The target is a DUF2004 domain-containing protein from Enterobacteriaceae.

Target sequence: MSLKLDFYEGDEGVSVDLVLSAFGPSLIQCINREFDSVDEKMKKDIDFIIKNQKYFFEKVVTETQIYSKRIYGAEANDLILLKVYLSPDEDNEFGFMFSTDLDQEHGVGIKFKGLEVKKIISSETAFL

Starting nanobody sequence: EVQLVESGGGLVQAGGSLRLSCVASGISLSELFLAWYRQPPGNERDWVATIGDSGARFADSVKGRFTVSRDNAKNTLYLQMNSLEPEDTATYYCWDIDTEIWGQGTLVTVSS

In silico complex, binder last:
Amino acid sequence: MSLKLDFYEGDEGVSVDLVLSAFGPSLIQCINREFDSVDEKMKKDIDFIIKNQKYFFEKVVTETQIYSKRIYGAEANDLILLKVYLSPDEDNEFGFMFSTDLDQEHGVGIKFKGLEVKKIISSETAFL
Amino acid sequence: EVQLVESGGGLVQAGGSLRLSCVASGISLSELFLAWYRQPPGNERDWVATIGDSGARFADSVKGRFTVSRDNAKNTLYLQMNSLEPEDTATYYCWDIDTEIWGQGTLVTVSS
């Protein structure tokens, strides 16, 4: 089934709301960071994320347990994916932003390069 | 042809336990990316869990009460449901996220 995307201008860049079923049924804002137009790279990045949802899920599960035990002293079993940042100026770079009750002020961010985790810290990691 | 068939549903009293099965055919279980959903009577399907190779994520309403396991030799995913509540009454489905194939469902009724 071909993907129909309804793009819109958001405060942080051109955006589209997605369901990434691996992370549940909730809408996730996908943001082409600091860019005001849709281009072919944005579409390719979205397709890559959708097709590789299982791998992103596996990395999120494993890496956030290690991070949350170290930082919060507890497992973050309530992570909710809220936003995915695309990097129009970088190849295959993606930021996933999660909320958790363990850190409602800052949340958790994961920076990916391709399918490799580059960084996991606060939610600002997702867009920096 | 890829098929998913759920079984193990039935009538159970509140506080009880039940184990559901999702048997895959036409493909190895290891090549699927499965989720459990449930549909309460008269309502839409609700997400229950997403199951990866390294772990699972669960909806808040079932967290701590439901677990999952696999038997690759039987090509079967299991949903272990403990401390069942009447609100858990639903038809339970397994669903492959990648192919978007649903099973036919198995009914769980939890009596008070």

All structures and changes in binding described here were predicted, not measured.

The first trial changed binder Gly52 to Tyr and Glu100 to Lys, and the predicted outcome was a large loss of binding. Gly52, in CDR2, had just grazed target Phe57 and Glu58, while Glu100, in CDR3, had no stable contact. The variant could not be placed reliably. Crowding at position 52 seemed the likelier cause, but the changes were not separated.

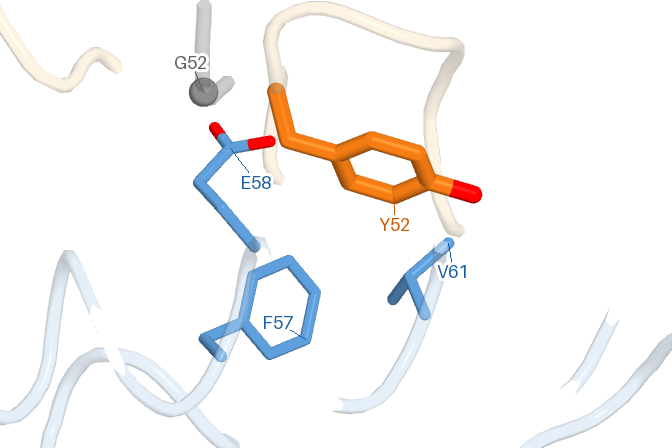
Binder Gly52 to Tyr near target Phe57, Glu58 and Val61, with the old residue gray, the new orange and the target's residues blue. Here and below, any dashes link polar atoms that lie close in one sampled model; the discussion ignores those that don't recur across predictions.

With binder Asp53 to Gly and Ile97 to Tyr, predicted binding deteriorated versus the template, the best design so far. Position 53 kept its backbone hydrogen bond to target Glu58 but lost its salt bridge to Lys54. Tyr97 reached beyond target Ser21 to pack against Ala22 and Lys54 and hydrogen-bond to Gln53, while binder Leu32 and Trp95 lost contacts. The gains apparently did not cover the losses.

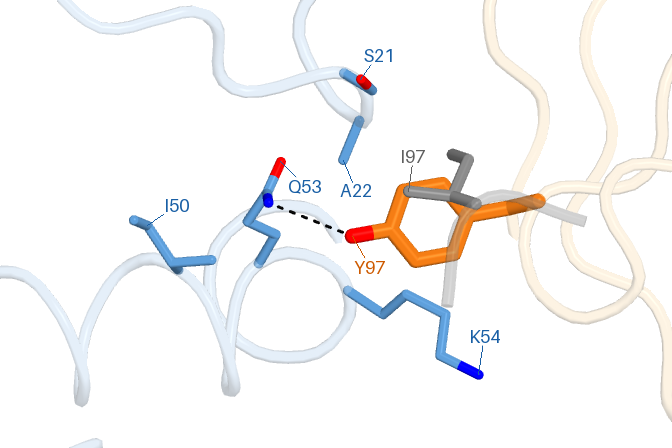
Binder Ile97 to Tyr beside target Ser21, Ala22, Gln53 and Lys54.

Relative to the template, binder Ile51 to Leu was expected to bind far worse. This CDR2 residue had only brushed target Phe57, so its contacts did not explain why no dependable complex emerged. Perhaps its branching supported the shape of the loop.

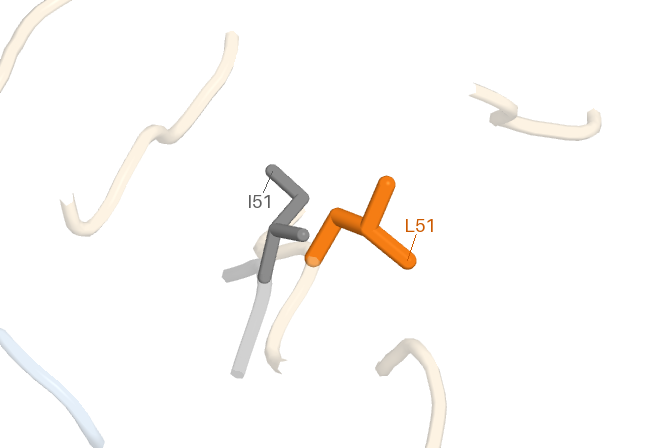
Binder Ile51 to Leu, with no target residue close enough to draw.

Changing binder Ser30 to Gly and Phe33 to Tyr, both in CDR1, brought a large predicted loss. Ser30 had only skimmed target Lys54, whereas Phe33 had rested against Ala22, Gln53, Lys54 and Phe57 of the target. The variant's placement was too uncertain to show new contacts.

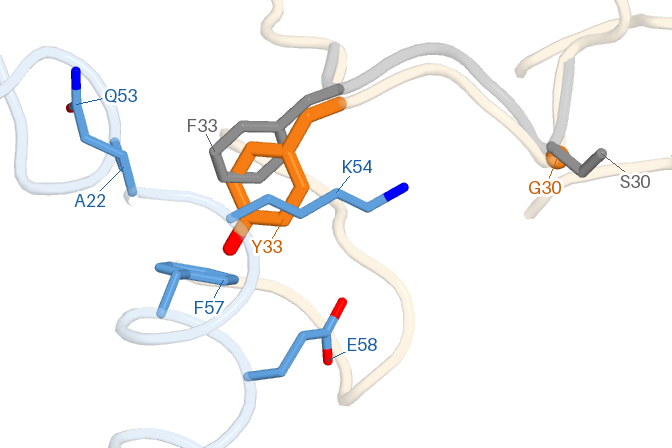
Binder Phe33 to Tyr and Ser30 to Gly, overlaid on the template's pose near target Ala22, Lys54 and Phe57.

With binder Thr99 to Ser, computed binding held about steady, and the template was kept. Neither side chain at this CDR3 position made a lasting contact with the target, so the missing methyl group presumably mattered little.

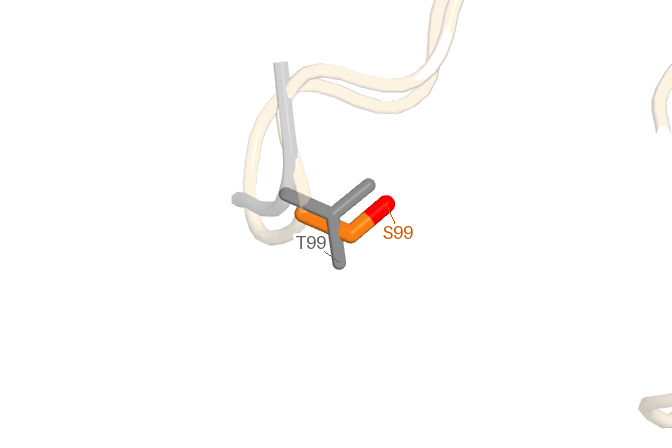
Binder Thr99 to Ser, with no target residue within drawing range.

On its own, binder Phe33 to Tyr was predicted to bind far worse than the template. One added hydroxyl was thus enough to unsettle the model, without any change at Ser30. The site around target Ala22 and Phe57 may have lacked room for it, or a partner to repay its desolvation.

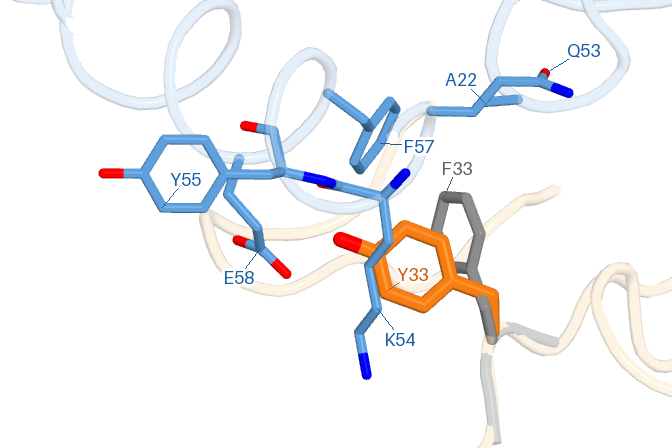
Binder Phe33 to Tyr, overlaid on the template's pose among target Ala22, Gln53, Lys54 and Phe57.

The modelled outcome of binder Gly52 to Asn with Ser54 to Asp was a large loss, leaving no trustworthy complex. Ser54 had hydrogen-bonded to target Glu58 through both backbone and side chain. An aspartate could have repelled that carboxylate, and Asn52 could have crowded the same helix.

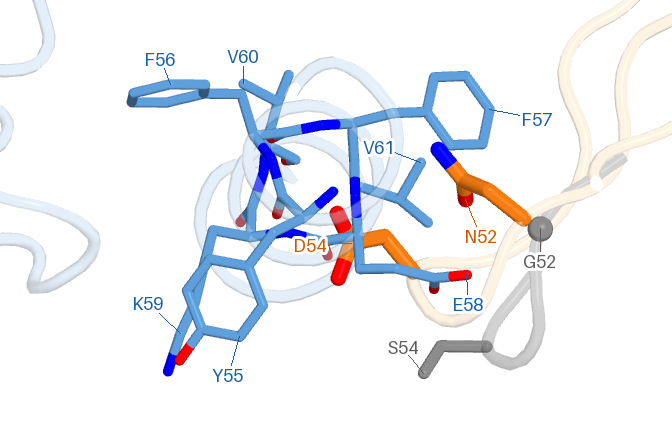
Binder Ser54 to Asp and Gly52 to Asn, overlaid on the template's pose along target Phe57, Glu58 and Val61.

With binder Thr50 to Leu and Arg57 to Asn, predicted binding deteriorated sharply. Both original CDR2 residues had leaned on target Phe57. Thr50 had also hydrogen-bonded to the backbone of target Ala22, and Arg57 to target Thr64 and the Ala76 backbone. Leucine has no hydroxyl and asparagine has much less reach, so either might explain why the variant found no clear seat.

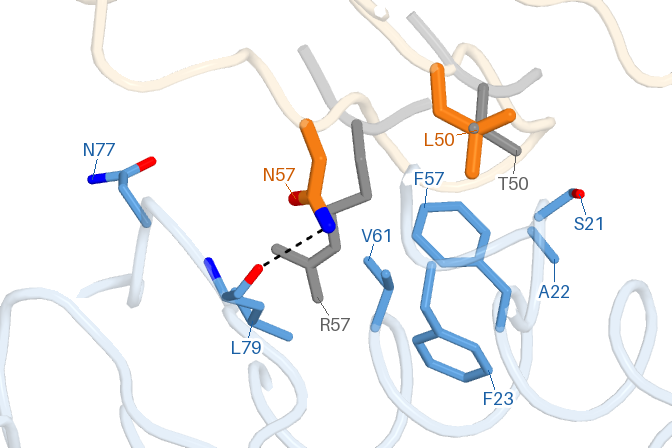
Binder Arg57 to Asn and Thr50 to Leu near target Ala22, Phe57, Val61 and Asn77.

Relative to the template, binder Arg57 to Phe was expected to bind better, and it was carried forward. The arginine's hydrogen bonds gave way to a ring packed against target Phe57, Val60, Val61, Asn77 and Leu79. This largely hydrophobic patch apparently suited an aromatic group better than a charged one. Binder Phe58 also gained a backbone hydrogen bond with target Asn77, although binder Lys63 lost its own bond there and binder Asp60 came near the like charges of target Asp78 and Asp101.

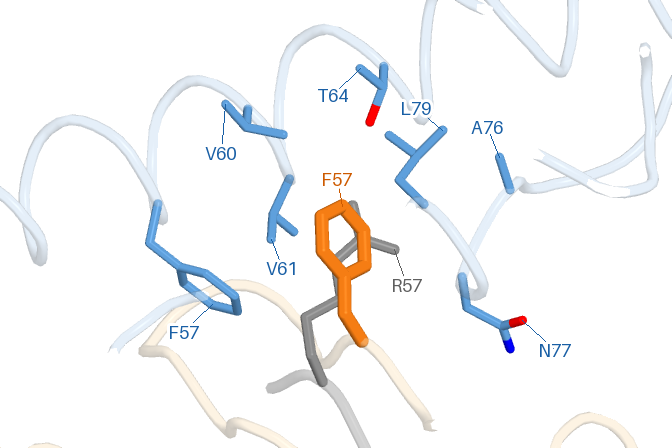
Binder Arg57 to Phe among target Phe57, Val60, Val61, Thr64, Asn77 and Leu79.

On this new template, binder Gly52 to Ser with Gly55 to Glu gave a large computed loss. Both glycines had lain lightly against the target helix, Gly55 near its Phe57, Val61 and Gln65. No reliable structure resulted, but the added side chains could have obstructed that approach or strained the CDR2 turn.

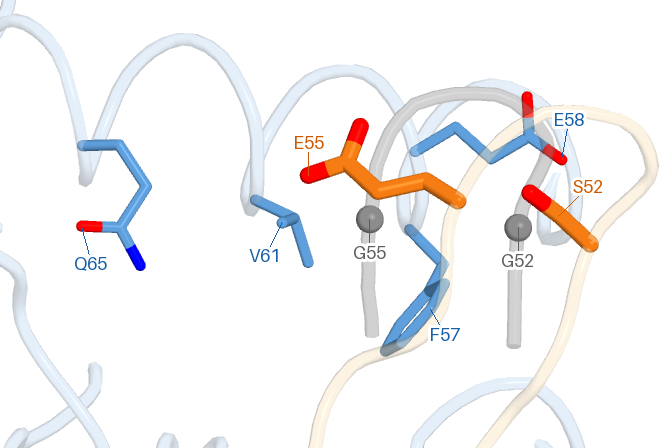
Binder Gly55 to Glu and Gly52 to Ser beside target Phe57, Glu58, Val61 and Gln65.

With binder Gly52 to Asn alone, predicted binding fell far below the template's, and the binding mode became uncertain. This change therefore needed no help from Asp54 to do damage. The glycine's faint contact with target Phe57 and Glu58 probably marked a tight fit with no space to fill.

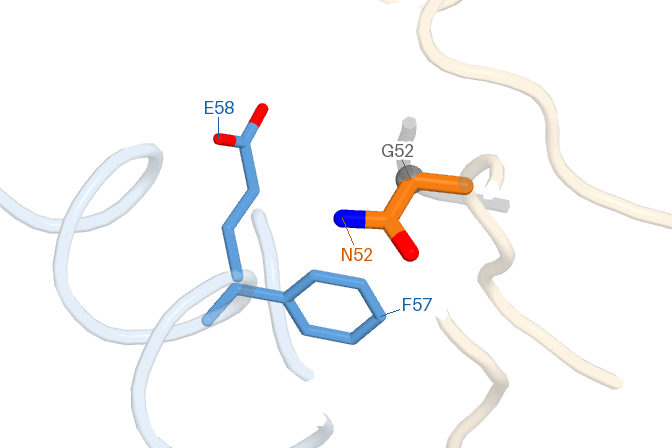
Binder Gly52 to Asn facing target Phe57 and Glu58.

Binder Thr50 to Trp was likewise expected to bind far worse, and could not be positioned with confidence. Threonine had fitted against target Ala22 and Phe57 while bonding to the Ala22 backbone. An indole was probably too large for that spot and unable to reproduce the bond.

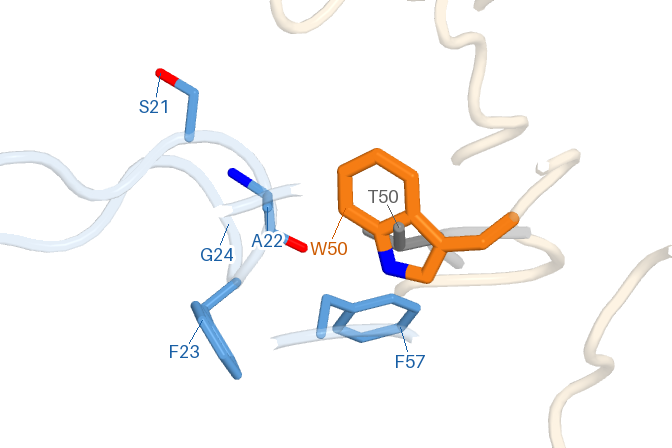
Binder Thr50 to Trp near target Ser21, Ala22, Phe23 and Phe57.

The predicted outcome of binder Phe33 to Val with Ser54 to Gly was an improvement, and both changes entered the template. Val33 gave up target Ala22, kept Lys54 and Phe57, and added Glu58. Gly54 preserved the backbone hydrogen bond to target Glu58, by then the serine's only contact. Binder Glu31 and Asp98 picked up target Lys54, binder Ile97 reached target Ala22, and the charge of binder Asp53 no longer sat close to target Glu58. The smaller residues may have let the loops settle more comfortably, though neither change could be credited alone.

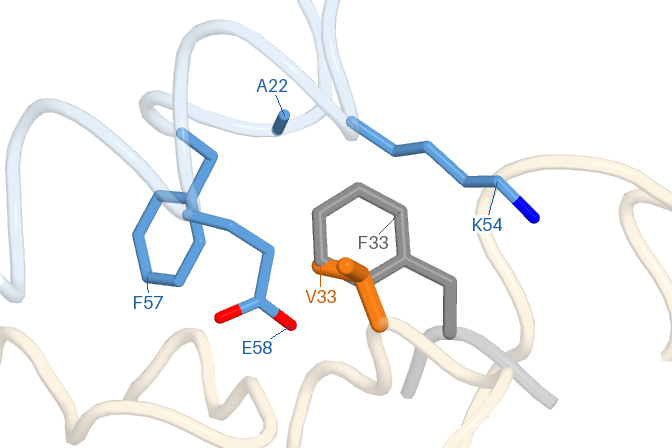
Binder Phe33 to Val among target Ala22, Lys54, Phe57 and Glu58.

With binder Gly52 to Arg, modelled binding deteriorated severely versus the updated template. Arginine could in principle have paired with nearby target Glu58, but no convincing complex formed. As with asparagine, lack of room was the simplest reading.

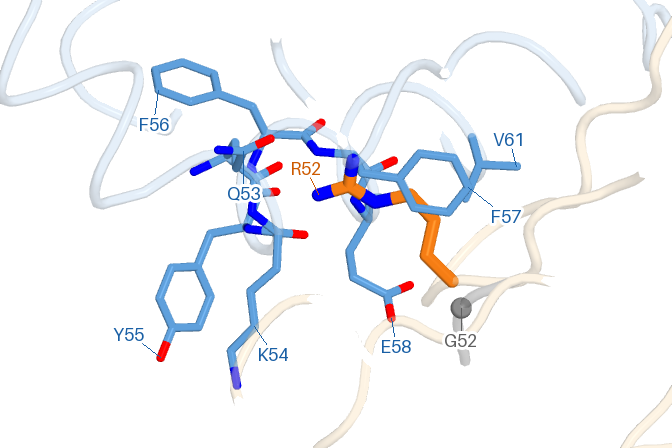
Binder Gly52 to Arg, overlaid on the template's pose by target Lys54, Phe57, Glu58 and Val61.

Relative to the template, binder Gly54 to Ala with Phe57 to Tyr was predicted to bind worse. Ala54 added packing against target Glu58 and Val61. Tyr57 stayed on the hydrophobic patch but exchanged target Asn77 for Phe23, and binder Phe58 lost both its backbone bond and its packing with Asn77. Releasing that target loop may have outweighed the new contacts, whichever change caused it.

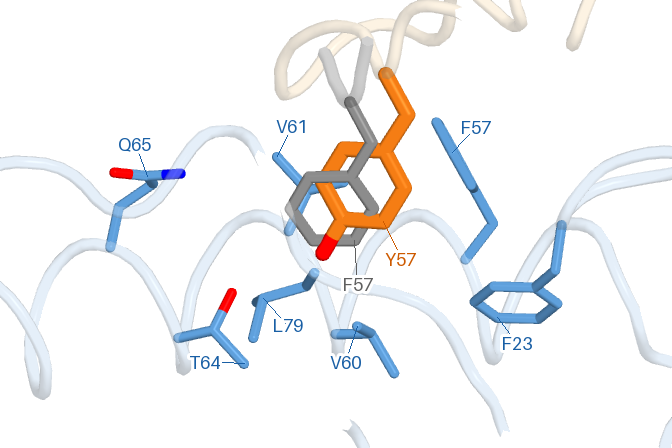
Binder Phe57 to Tyr among target Phe23, Phe57, Val60, Val61 and Leu79.

Changing binder Gly52 to Asp and Ala56 to Leu produced a large predicted loss, with no well-defined complex. Ala56 had made only glancing contact with target Phe57, Val61, Gln65 and Asn77. Bulk at position 52, now carrying a negative charge near target Glu58, could have sufficed, so the leucine's effect remained unknown.

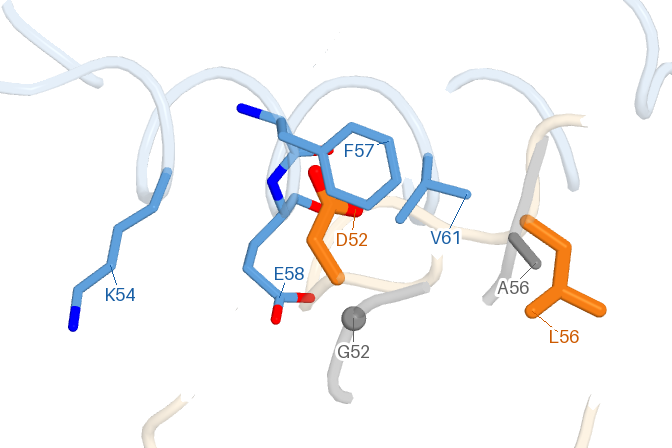
Binder Gly52 to Asp and Ala56 to Leu, overlaid on the template's pose near target Phe57, Glu58 and Val61.

With binder Phe58 to Thr, computed binding declined versus the template. The backbone hydrogen bond with target Asn77 survived, but the packing against that residue disappeared, suggesting that the ring made a contribution of its own.

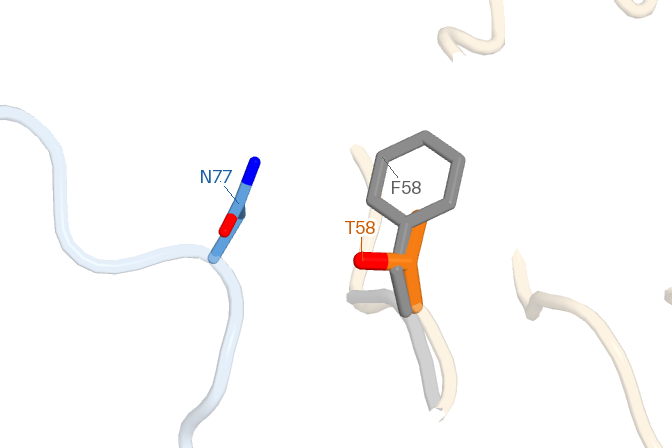
Binder Phe58 to Thr beside target Asn77.

Binder Asp53 to Gly with Ile97 to Phe was expected to bind about as well as the template, and was not adopted. Asp53 no longer had a salt bridge to lose, and glycine kept its backbone bond to target Glu58. Phe97 added target Gln53 to the contacts with Ala22 and Lys54. Elsewhere, new packing against target Phe23 and Phe98 seemed to offset the loss of contacts with target Asn77 and of binder Gly54's hydrogen bond.

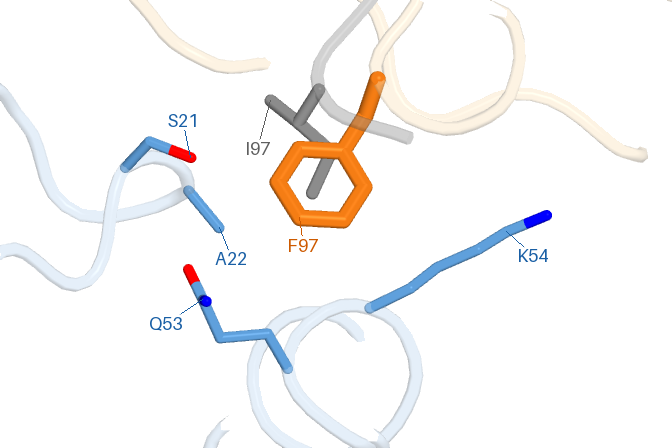
Binder Ile97 to Phe near target Ser21, Ala22, Gln53 and Lys54.

The best design overall carried Phe33 to Val, Ser54 to Gly and Arg57 to Phe, and was predicted to bind far better than the starting nanobody, with a confidently modelled interface.

Final sequence: EVQLVESGGGLVQAGGSLRLSCVASGISLSELVLAWYRQPPGNERDWVATIGDGGAFFADSVKGRFTVSRDNAKNTLYLQMNSLEPEDTATYYCWDIDTEIWGQGTLVTVSS

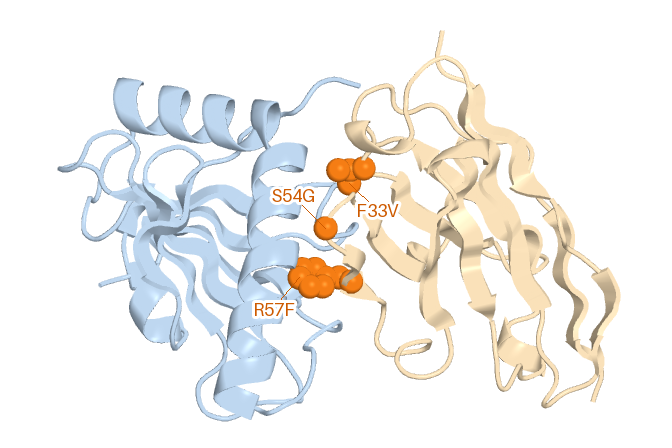
The final complex, with the target pale blue, the binder pale orange and the side chains that differ from the start as orange spheres.

The predictions favored a binder that surrounded target Phe57 with snug, mostly nonpolar side chains. The clearest preference was for phenylalanine over arginine at binder position 57, facing the patch that included target Val60, Val61 and Leu79, with binder Phe58 holding target Asn77 through both ring and backbone. Position 50 suited a small hydrogen-bonding threonine against target Ala22. Valine at 33 with glycine at 54 was favored as a pair. Backbone bonds from binder 53 and 54 held target Glu58, and binder Asp98 and Lys63 supplied salt bridges to target Lys54 and to Asp78 and Asp101, respectively, though neither was varied.

The predictions argued against tyrosine at binder position 33, tryptophan at 50, leucine at 51 and threonine at 58, and larger rings at 97 brought no net gain alongside Gly53. Most consistently they favored keeping Gly52: every variant with a side chain there fared far worse, probably because CDR2 had to lie close against the target helix.